Fitting a nanobody to a LysR family regulator

How does a binder grip a surface that is partly greasy and partly charged? This site on a LysR family transcriptional regulator from Gammaproteobacteria is mostly helical, with leucines, alanines and a methionine among acidic and basic side chains. Covering nonpolar groups is generally favorable, but polar groups that lose their water need new partners.

The target sequence is MNLTIRQFRAFLAVADLRSFTAASKYLCITQGAVSGLINEMESQMEVSLFDRTSRVVKLSPDGEKFLPAAMRVVEEFQRAENYARDLKEIKKSLVRVVGAPQPIDRKSV

The starting nanobody is QVQLVESGGGLVQVGGSLRLSCVVSGSIDIIPGMGWYRQAPGKRREMVADILRSGYTRYAGSVKGRFTISRDNAKKTSYLQMNNVKPEDTGVYYCRLSLIDSYWGQGTQVTVSS

Backbone model:
Amino acid sequence: MNLTIRQFRAFLAVADLRSFTAASKYLCITQGAVSGLINEMESQMEVSLFDRTSRVVKLSPDGEKFLPAAMRVVEEFQRAENYARDLKEIKKSLVRVVGAPQPIDRKSV
Amino acid sequence: QVQLVESGGGLVQVGGSLRLSCVVSGSIDIIPGMGWYRQAPGKRREMVADILRSGYTRYAGSVKGRFTISRDNAKKTSYLQMNNVKPEDTGVYYCRLSLIDSYWGQGTQVTVSS
Repeated sequence: MNLTIRQFRAFLAVADLRSFTAASKYLCITQGAVSGLINEMESQMEVSLFDRTSRVVKLSPDGEKFLPAAMRVVEEFQRAENYARDLKEIKKSLVRVVGAPQPIDRKSV
Repeated sequence: QVQLVESGGGLVQVGGSLRLSCVVSGSIDIIPGMGWYRQAPGKRREMVADILRSGYTRYAGSVKGRFTISRDNAKKTSYLQMNNVKPEDTGVYYCRLSLIDSYWGQGTQVTVSS
């Protein structure tokens, strides 16, 4: 199994917004790309995450059970990205102390 | 540009109640998932409650049964009703927007006193 963060983000966007079109606009990719990410995720998990019998976008029972885990994954990935930015800012600050004074660009929470 | 403004924080006695509000403003038509996180000094920011646009909610185990999240899509507002508060509920409460690219407010301080 080889799930990707892009697949998790696509799943959450569709689940949250209840619209493939709204999710595609939010993610700045095509609706076909959103569908492809979700189809690949479902294929690897061997489950359906959305109810295909409904005219409205709706999570399947497995999709509802998976939602909390998917939210946690995206949340922790974002925390890791913020930490990586903090490491970058510390490195830039150390270089500036050796070379020349410059303001620190930004800090993350 | 999207802005989140929290309000309703303050001092509350153990066992008391407090209601937090978060208003979303700016150029956004469809408000995605909304939620509340909190951070005590020296601790990681932790999830308190989330509510999706569909109405689906989730809660941290430590607040389940005591806190209630709701949203008013017309007012672009999320509410966190905090009942039967405990000392461990003390912290800065942040409103968040989006499950995937979280946007955060400035936070509102909640202090639970004995």

Residues are numbered sequentially along each chain, not by an antibody scheme. All structures and binding outcomes here come from computer prediction rather than measurement.

At the start, the binder's CDR3 loop lays Leu99 and Ile100 against the target, the backbones of CDR1 and CDR2 hydrogen-bond to target Asp16, and binder Arg58 pairs with target Glu75. Each trial mutates the working design, the best so far, and is compared with it.

1. Is the binder predicted to be better with arginine in place of Pro32? No, it comes out poorer. This CDR1 proline only grazes target Asp16, Leu17 and Tyr26, and the variant has no reliable pose. Proline restricts the backbone, so it may matter by shaping the loop.

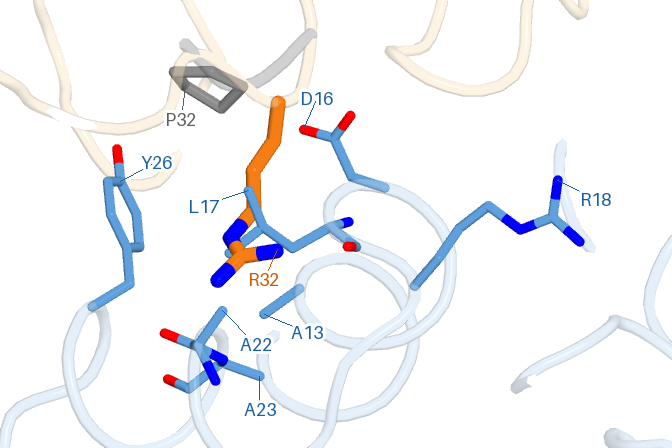
Arginine in place of Pro32, overlaid on the earlier pose near target Asp16, Leu17 and Tyr26, with the old side chain gray, the new one orange and target residues blue. These views use one predicted model apiece and draw its polar contacts as dashes; the text goes by what most predictions agree on, which may be fewer bonds.

2. Does serine in place of Arg58 do anything to predicted binding? Yes, it weakens it. The CDR2 arginine rests on target Met71 and forms a salt bridge with Glu75. The variant cannot be placed with confidence, but serine is presumably too short to replace either contact.

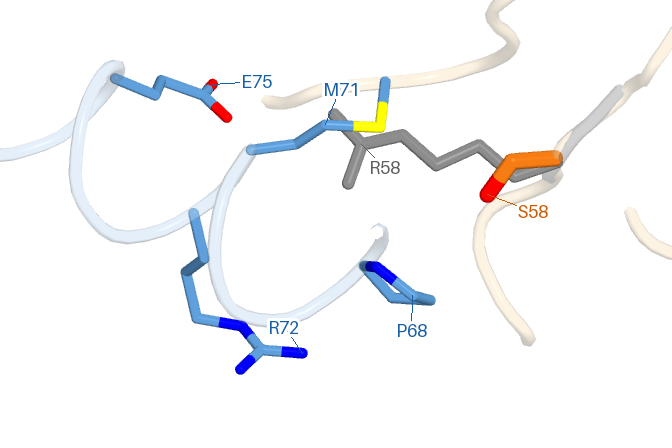
Serine in place of Arg58, overlaid on the earlier pose near target Met71 and Glu75.

3. Would a variant with lysine in place of Pro32 and arginine in place of Tyr56 outcompete the working design? No, it is predicted to lose. No dependable pose emerges. It gives up both the proline and a CDR2 ring that lies against target Leu67, and either could be responsible.

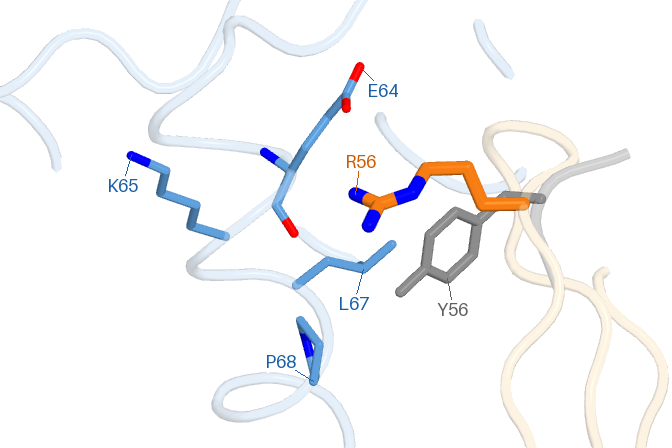
Arginine in place of Tyr56, overlaid on the earlier pose near target Glu64 and Leu67.

4. Do arginine in place of Ile30 and lysine in place of Arg58 leave predicted affinity intact? Yes, it is about the same, though the pose differs. In CDR1, Ile30 brushes target Leu17 and Ala22, whereas Arg30 hydrogen-bonds to the Asp16 backbone and lies against the like-charged Arg18. Binder Lys58 leaves target Met71 and Glu75 for Tyr26, touching it and bonding to its backbone. Gains and losses may cancel, and neither mutation is kept.

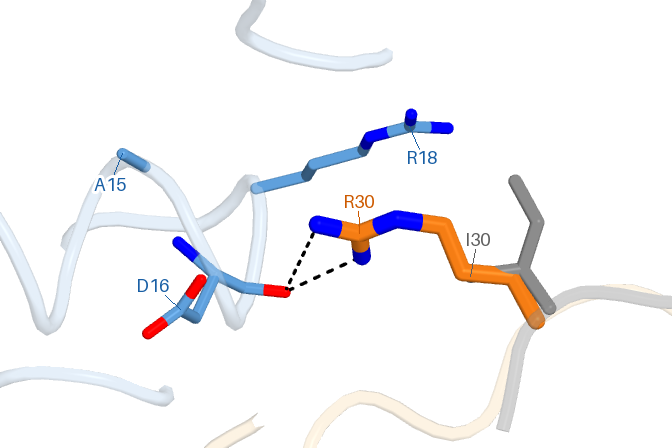
Arginine in place of Ile30 near target Ala15, Asp16 and Arg18, with the old binder overlaid on the new pose.

5. Does alanine in place of Tyr103 make a better binder in the prediction? No, a poorer one, with an uncertain pose. This CDR3 tyrosine hardly reaches target Tyr26, so direct contact explains little. Its ring might help support the loop.

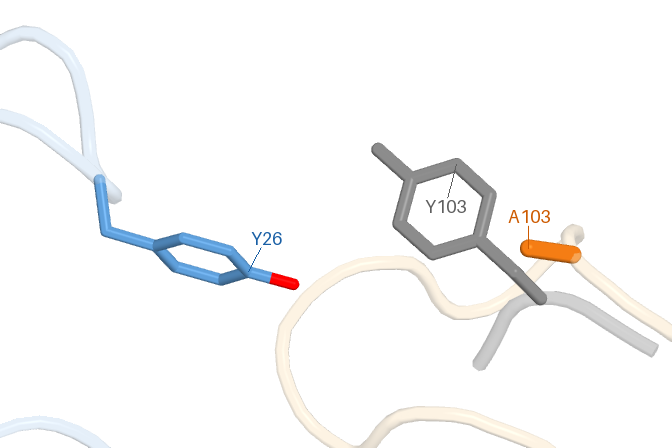
Alanine in place of Tyr103, overlaid on the earlier pose near target Tyr26.

6. Do lysine in place of Gly33 and leucine in place of Ile100 affect modelled binding? Yes, they weaken it, and no clear pose remains. Binder Gly33 bonds through its backbone to target Asp16, while Ile100 fits against target Arg9, Leu12, Ala13 and Tyr26. A long side chain could crowd the first spot, or different branching could spoil the second.

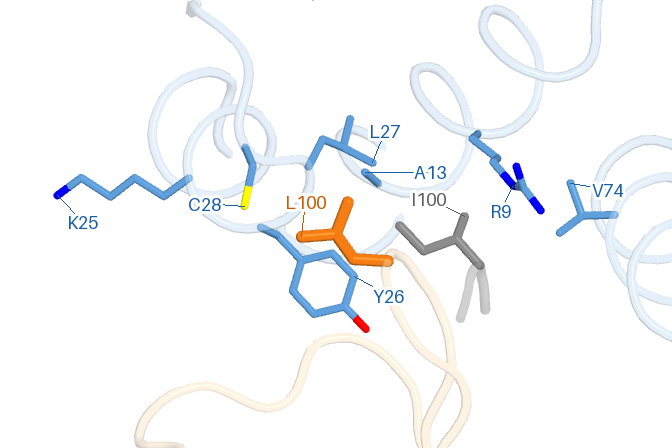
Leucine in place of Ile100, overlaid on the earlier pose near target Arg9, Ala13 and Tyr26.

7. Would asparagine in place of Ser102 let the variant outcompete the working design? No, it would be expected to lose. The CDR3 serine only skims target Gln78, and the variant's placement is unresolved. The contacts do not explain this result.

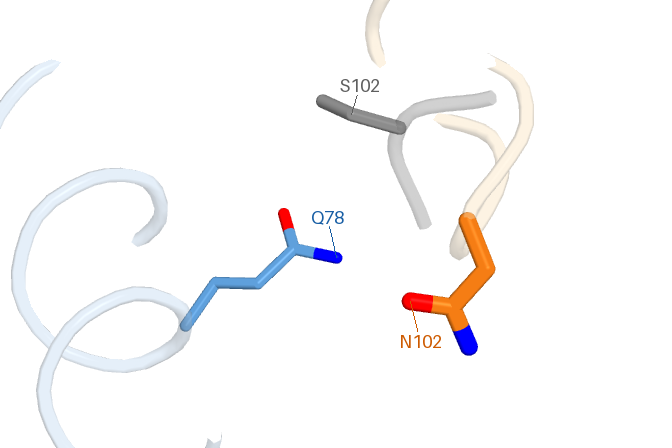
Asparagine in place of Ser102, overlaid on the earlier pose near target Gln78.

8. Does tryptophan in place of Leu52 leave predicted affinity where it is? No, affinity increases. The CDR2 leucine touches target Asp16 and Leu67, and tryptophan keeps both while reaching Ala15 and Met71. Its broad ring probably covers this largely nonpolar patch more fully. Backbone hydrogen bonds also appear from binder Ser54 to target Asp16 and from binder Leu99 and Asp101 to target Gln78, although binder Ser98 loses its bond to target Tyr26. Trp52 joins the working design.

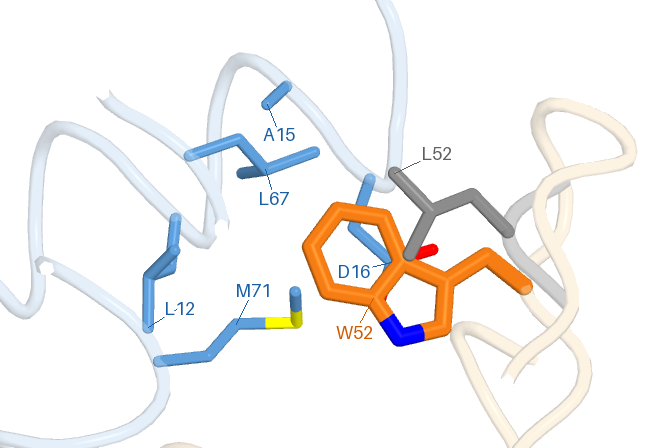
Tryptophan in place of Leu52, with target Leu12, Ala15, Asp16, Leu67 and Met71.

9. Is the version with asparagine in place of Ser98 a better predicted binder? No, it is poorer. CDR3 position 98 trades packing against target Tyr26 for a backbone hydrogen bond to it. Binder Leu99 gains target Ala13 and Tyr26 but leaves Met71, and binder Asp101 gains a salt bridge to target Arg85. Meanwhile, binder Ser54 lets go of target Asp16 and Arg18. The losses apparently outweigh even a new salt bridge.

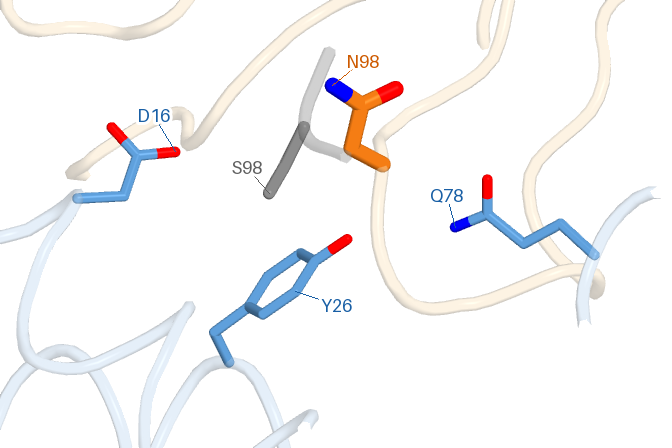
Asparagine in place of Ser98, with target Asp16, Tyr26 and Gln78.

10. Do arginine in place of Ser54 and asparagine in place of Asp101 change computed binding? Yes, they strengthen it greatly, and the pose shifts. Like the serine, Arg54 in CDR2 bonds through its backbone to target Asp16. It adds a hydrogen bond to the Ala15 backbone and a salt bridge to Glu64, which may offset the like charge of target Arg18 nearby. In CDR3, Asn101 gives up the aspartate's bonds to target Tyr26 and Gln78 and just grazes Glu81, where a neutral group might be more welcome than an acid. Binder Ile30 and Pro32 settle onto target Leu17 and Asp16, while binder Trp52 leaves target Ala15 and Leu67. Both mutations are kept, and their shares of the gain are unknown.

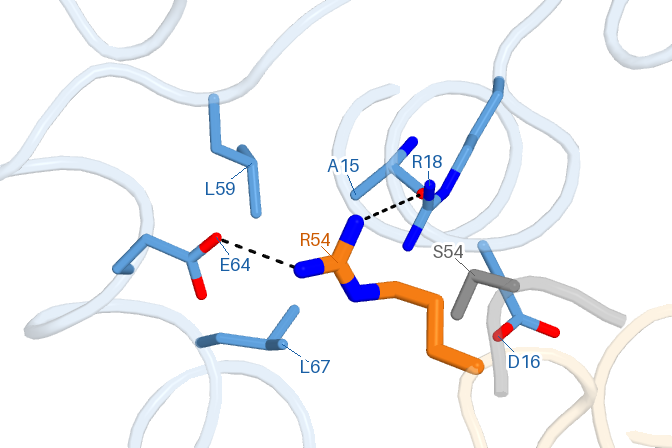
Arginine in place of Ser54, with target Ala15, Asp16, Arg18 and Glu64.

11. Would a variant with histidine in place of Trp52 and glutamine in place of Leu99 outcompete the working design? No, it is predicted to lose badly. Binder Trp52 now covers target Leu12, Asp16 and Met71, and binder Leu99 lies against target Arg9, Leu12, Ala13 and Val74. No trustworthy pose survives, plausibly because more polar groups suit these greasy surfaces poorly.

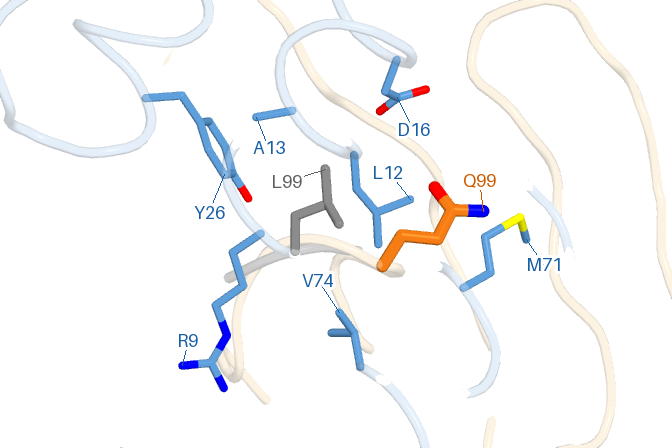
Glutamine in place of Leu99, with target Arg9, Leu12, Ala13 and Val74.

12. Does predicted affinity survive glutamate in place of Pro32 and arginine in place of Tyr56? No, it drops sharply, leaving the pose in doubt. The proline now sits against target Asp16, Leu17 and Tyr26, and the tyrosine against Leu67 and Met71. Both mutations put charge where a ring was packing, and glutamate might also repel target Asp16.

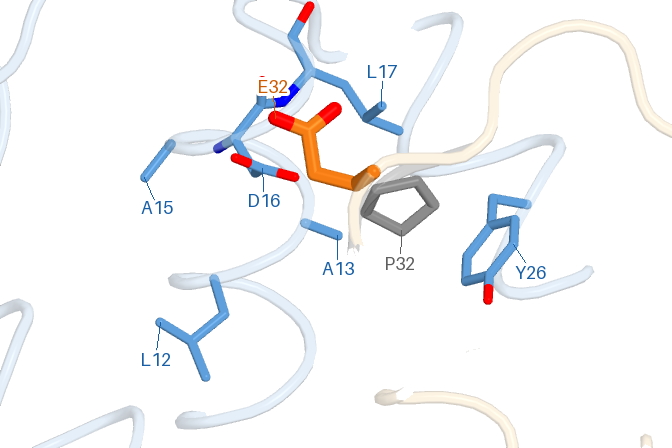
Glutamate in place of Pro32, overlaid on the earlier pose near target Asp16, Leu17 and Tyr26.

13. Do phenylalanine in place of Trp52 and aspartate in place of Asn101 give a better modelled binder? No, a far poorer one, with no settled pose. The ring over target Leu12, Asp16 and Met71 shrinks, and a negative charge returns near target Glu81. This trial alone cannot separate the two effects.

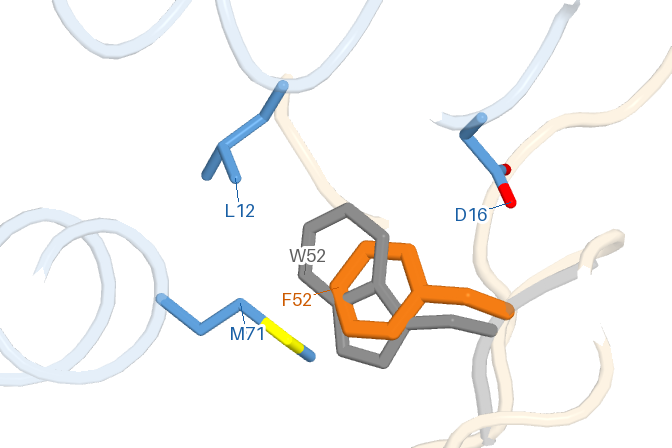
Phenylalanine in place of Trp52, with target Leu12, Asp16 and Met71.

14. Do lysine in place of Arg54 and aspartate in place of Ser98 matter to predicted binding? Yes, they weaken it greatly, and the pose becomes unreliable. Lysine keeps the charge but lacks arginine's forked tip, so it may not reach target Ala15 and Glu64 together. Aspartate could equally be at fault, adding charge where the serine's backbone bonds to target Tyr26.

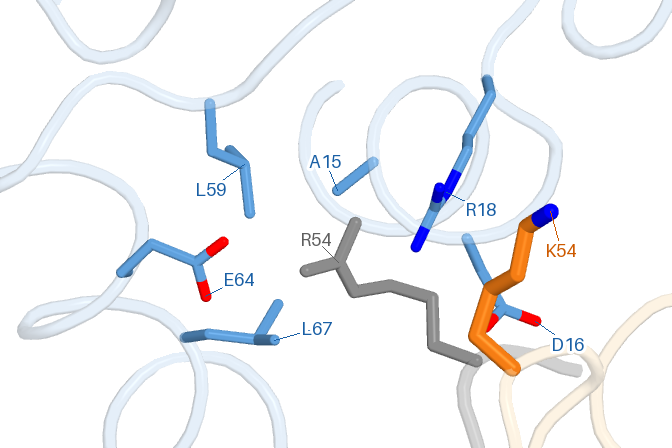
Lysine in place of Arg54, overlaid on the earlier pose near target Ala15, Asp16, Arg18 and Glu64.

15. Would phenylalanine in place of Trp52, on its own, outcompete the working design? No, it is expected to lose by a wide margin. Again no convincing pose emerges, so this mutation could suffice to explain trial 13. Being aromatic is apparently not enough: spanning target Leu12, Asp16 and Met71 seems to take tryptophan's larger ring system.

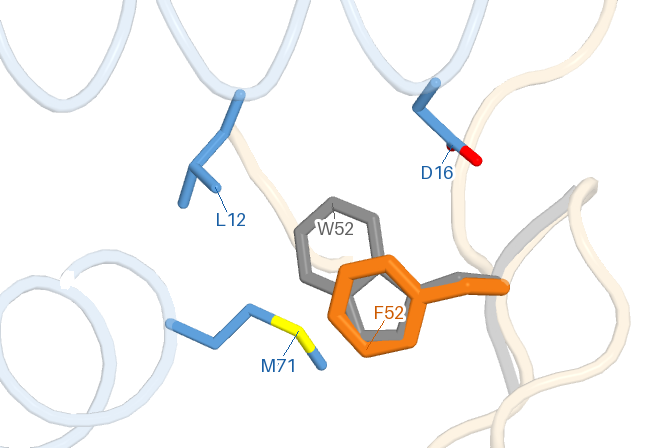
Phenylalanine in place of Trp52 as a single mutation, with target Leu12, Asp16 and Met71.

16. Do threonine in place of Ile30 and valine in place of Leu99 preserve computed affinity? No, it falls steeply, and the binder cannot be firmly placed. Ile30 lies on target Leu17, and Leu99 reaches target Leu12, Ala13 and Val74. Both replacements are smaller, so either might leave a gap.

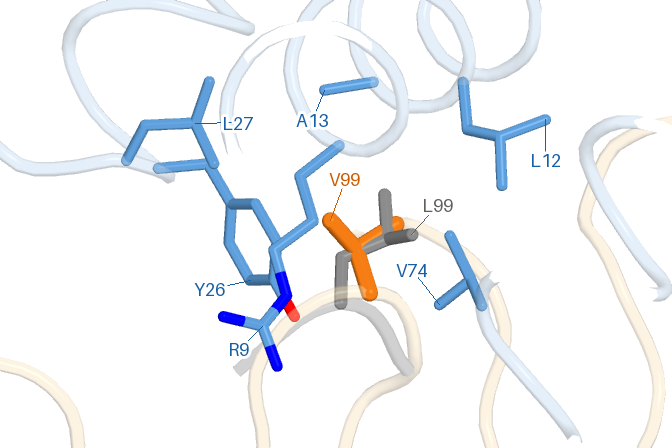
Valine in place of Leu99, with target Arg9, Leu12, Ala13 and Val74.

17. Is the binder predicted to be better with methionine in place of Ser98 and phenylalanine in place of Leu99? Yes, it is better, in a shifted pose. The two positions keep their backbone bonds to target Tyr26 and Arg9, respectively. Met98 adds packing against target Met71, while Phe99 retains Leu12 and Ala13 and trades side contacts with Arg9 and Val74 for Asp16 and Met71. Binder Trp52 regains target Leu67, though binder Tyr56 leaves target Met71. Together, the larger nonpolar side chains probably fill the interface more completely, and both enter the working design.

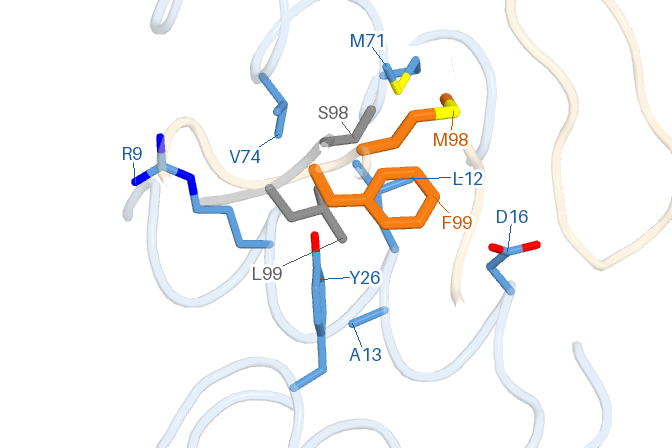
Phenylalanine in place of Leu99 and methionine in place of Ser98, with target Leu12, Ala13, Asp16, Tyr26 and Met71.

18. Does glutamine in place of Tyr103 have any effect on predicted binding? Yes, it weakens it. The tyrosine now rests on target Tyr26, whereas glutamine makes no lasting contact. Binder Ile100 gains a backbone bond to target Gln78 but leaves Arg9, binder Ile30 leaves target Leu17, and binder Arg96 loses its bond to target Gln78. As with alanine, removing the ring seems to unsettle more than one contact.

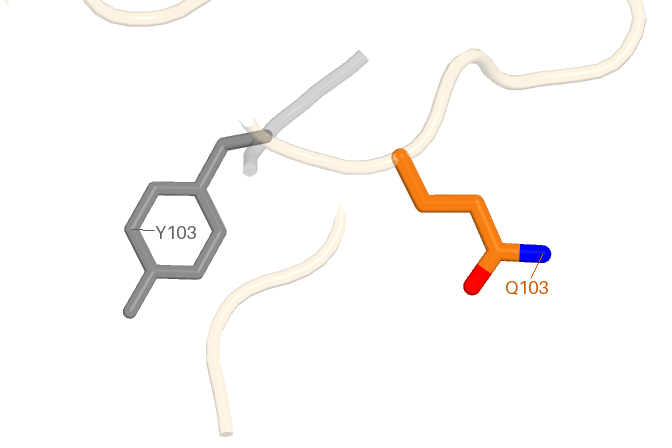
Glutamine in place of Tyr103, with the old binder overlaid on the new pose and no target residue close enough to draw.

19. Would a variant with arginine in place of Gly33 and tyrosine in place of Arg54 outcompete the working design? No, it is predicted to fall far behind, without a credible pose. Both original residues bond to target Asp16 through their backbones. Arginine may crowd that close approach, and tyrosine cannot form the salt bridge to target Glu64.

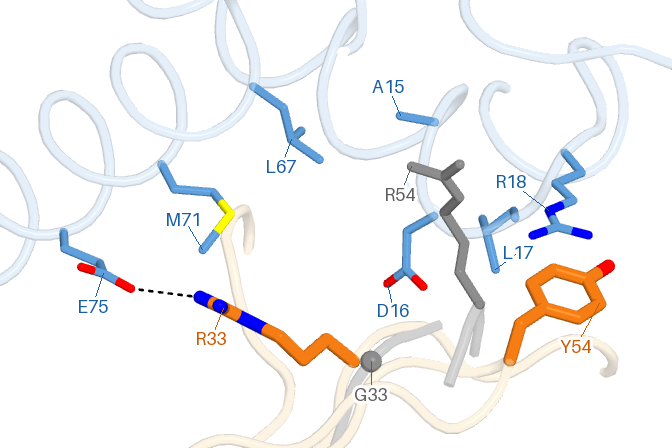
Tyrosine in place of Arg54 and arginine in place of Gly33, with target Ala15, Asp16, Leu17 and Arg18.

The best design overall comes from trial 17 and carries the mutations Trp52, Arg54, Met98, Phe99 and Asn101. It is predicted to bind far better than the start, with a confidently modelled interface.

Its sequence is QVQLVESGGGLVQVGGSLRLSCVVSGSIDIIPGMGWYRQAPGKRREMVADIWRRGYTRYAGSVKGRFTISRDNAKKTSYLQMNNVKPEDTGVYYCRLMFINSYWGQGTQVTVSS

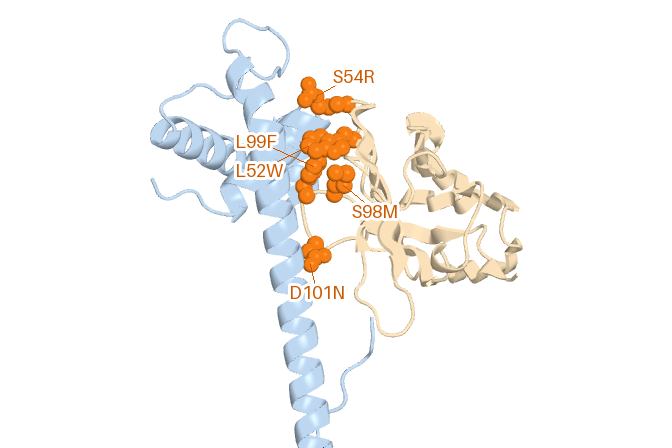
The final complex, with the target pale blue, the binder pale orange and side chains that differ from the start as orange spheres.

What does this target want from a binder? The predictions favor large hydrophobic side chains over target Leu12, Ala13, Leu67 and Met71. Tryptophan at binder position 52 has the clearest support, while Met98 and Phe99 are supported as a pair. Target Tyr26 is best surrounded by rings and nonpolar groups, including binder Pro32, Ile100 and Tyr103.

The favored polar contacts are backbone hydrogen bonds from binder Gly33, Arg53 and Arg54 to target Asp16, and salt bridges from binder Arg54 and Arg58 to target Glu64 and Glu75. Neutral Asn101, introduced together with Arg54, ends up hydrogen-bonded to target Glu81 and Asn82.

The predictions argue against shrinking binder Trp52, Arg58 or Tyr103, putting charge at position 32, or placing asparagine at 98 or 102. Less certainly, since these mutations come only in pairs, they disfavor long side chains at 33, arginine at 56, and smaller or polar residues at 99. Even a residue that scarcely touches the target can be costly to replace.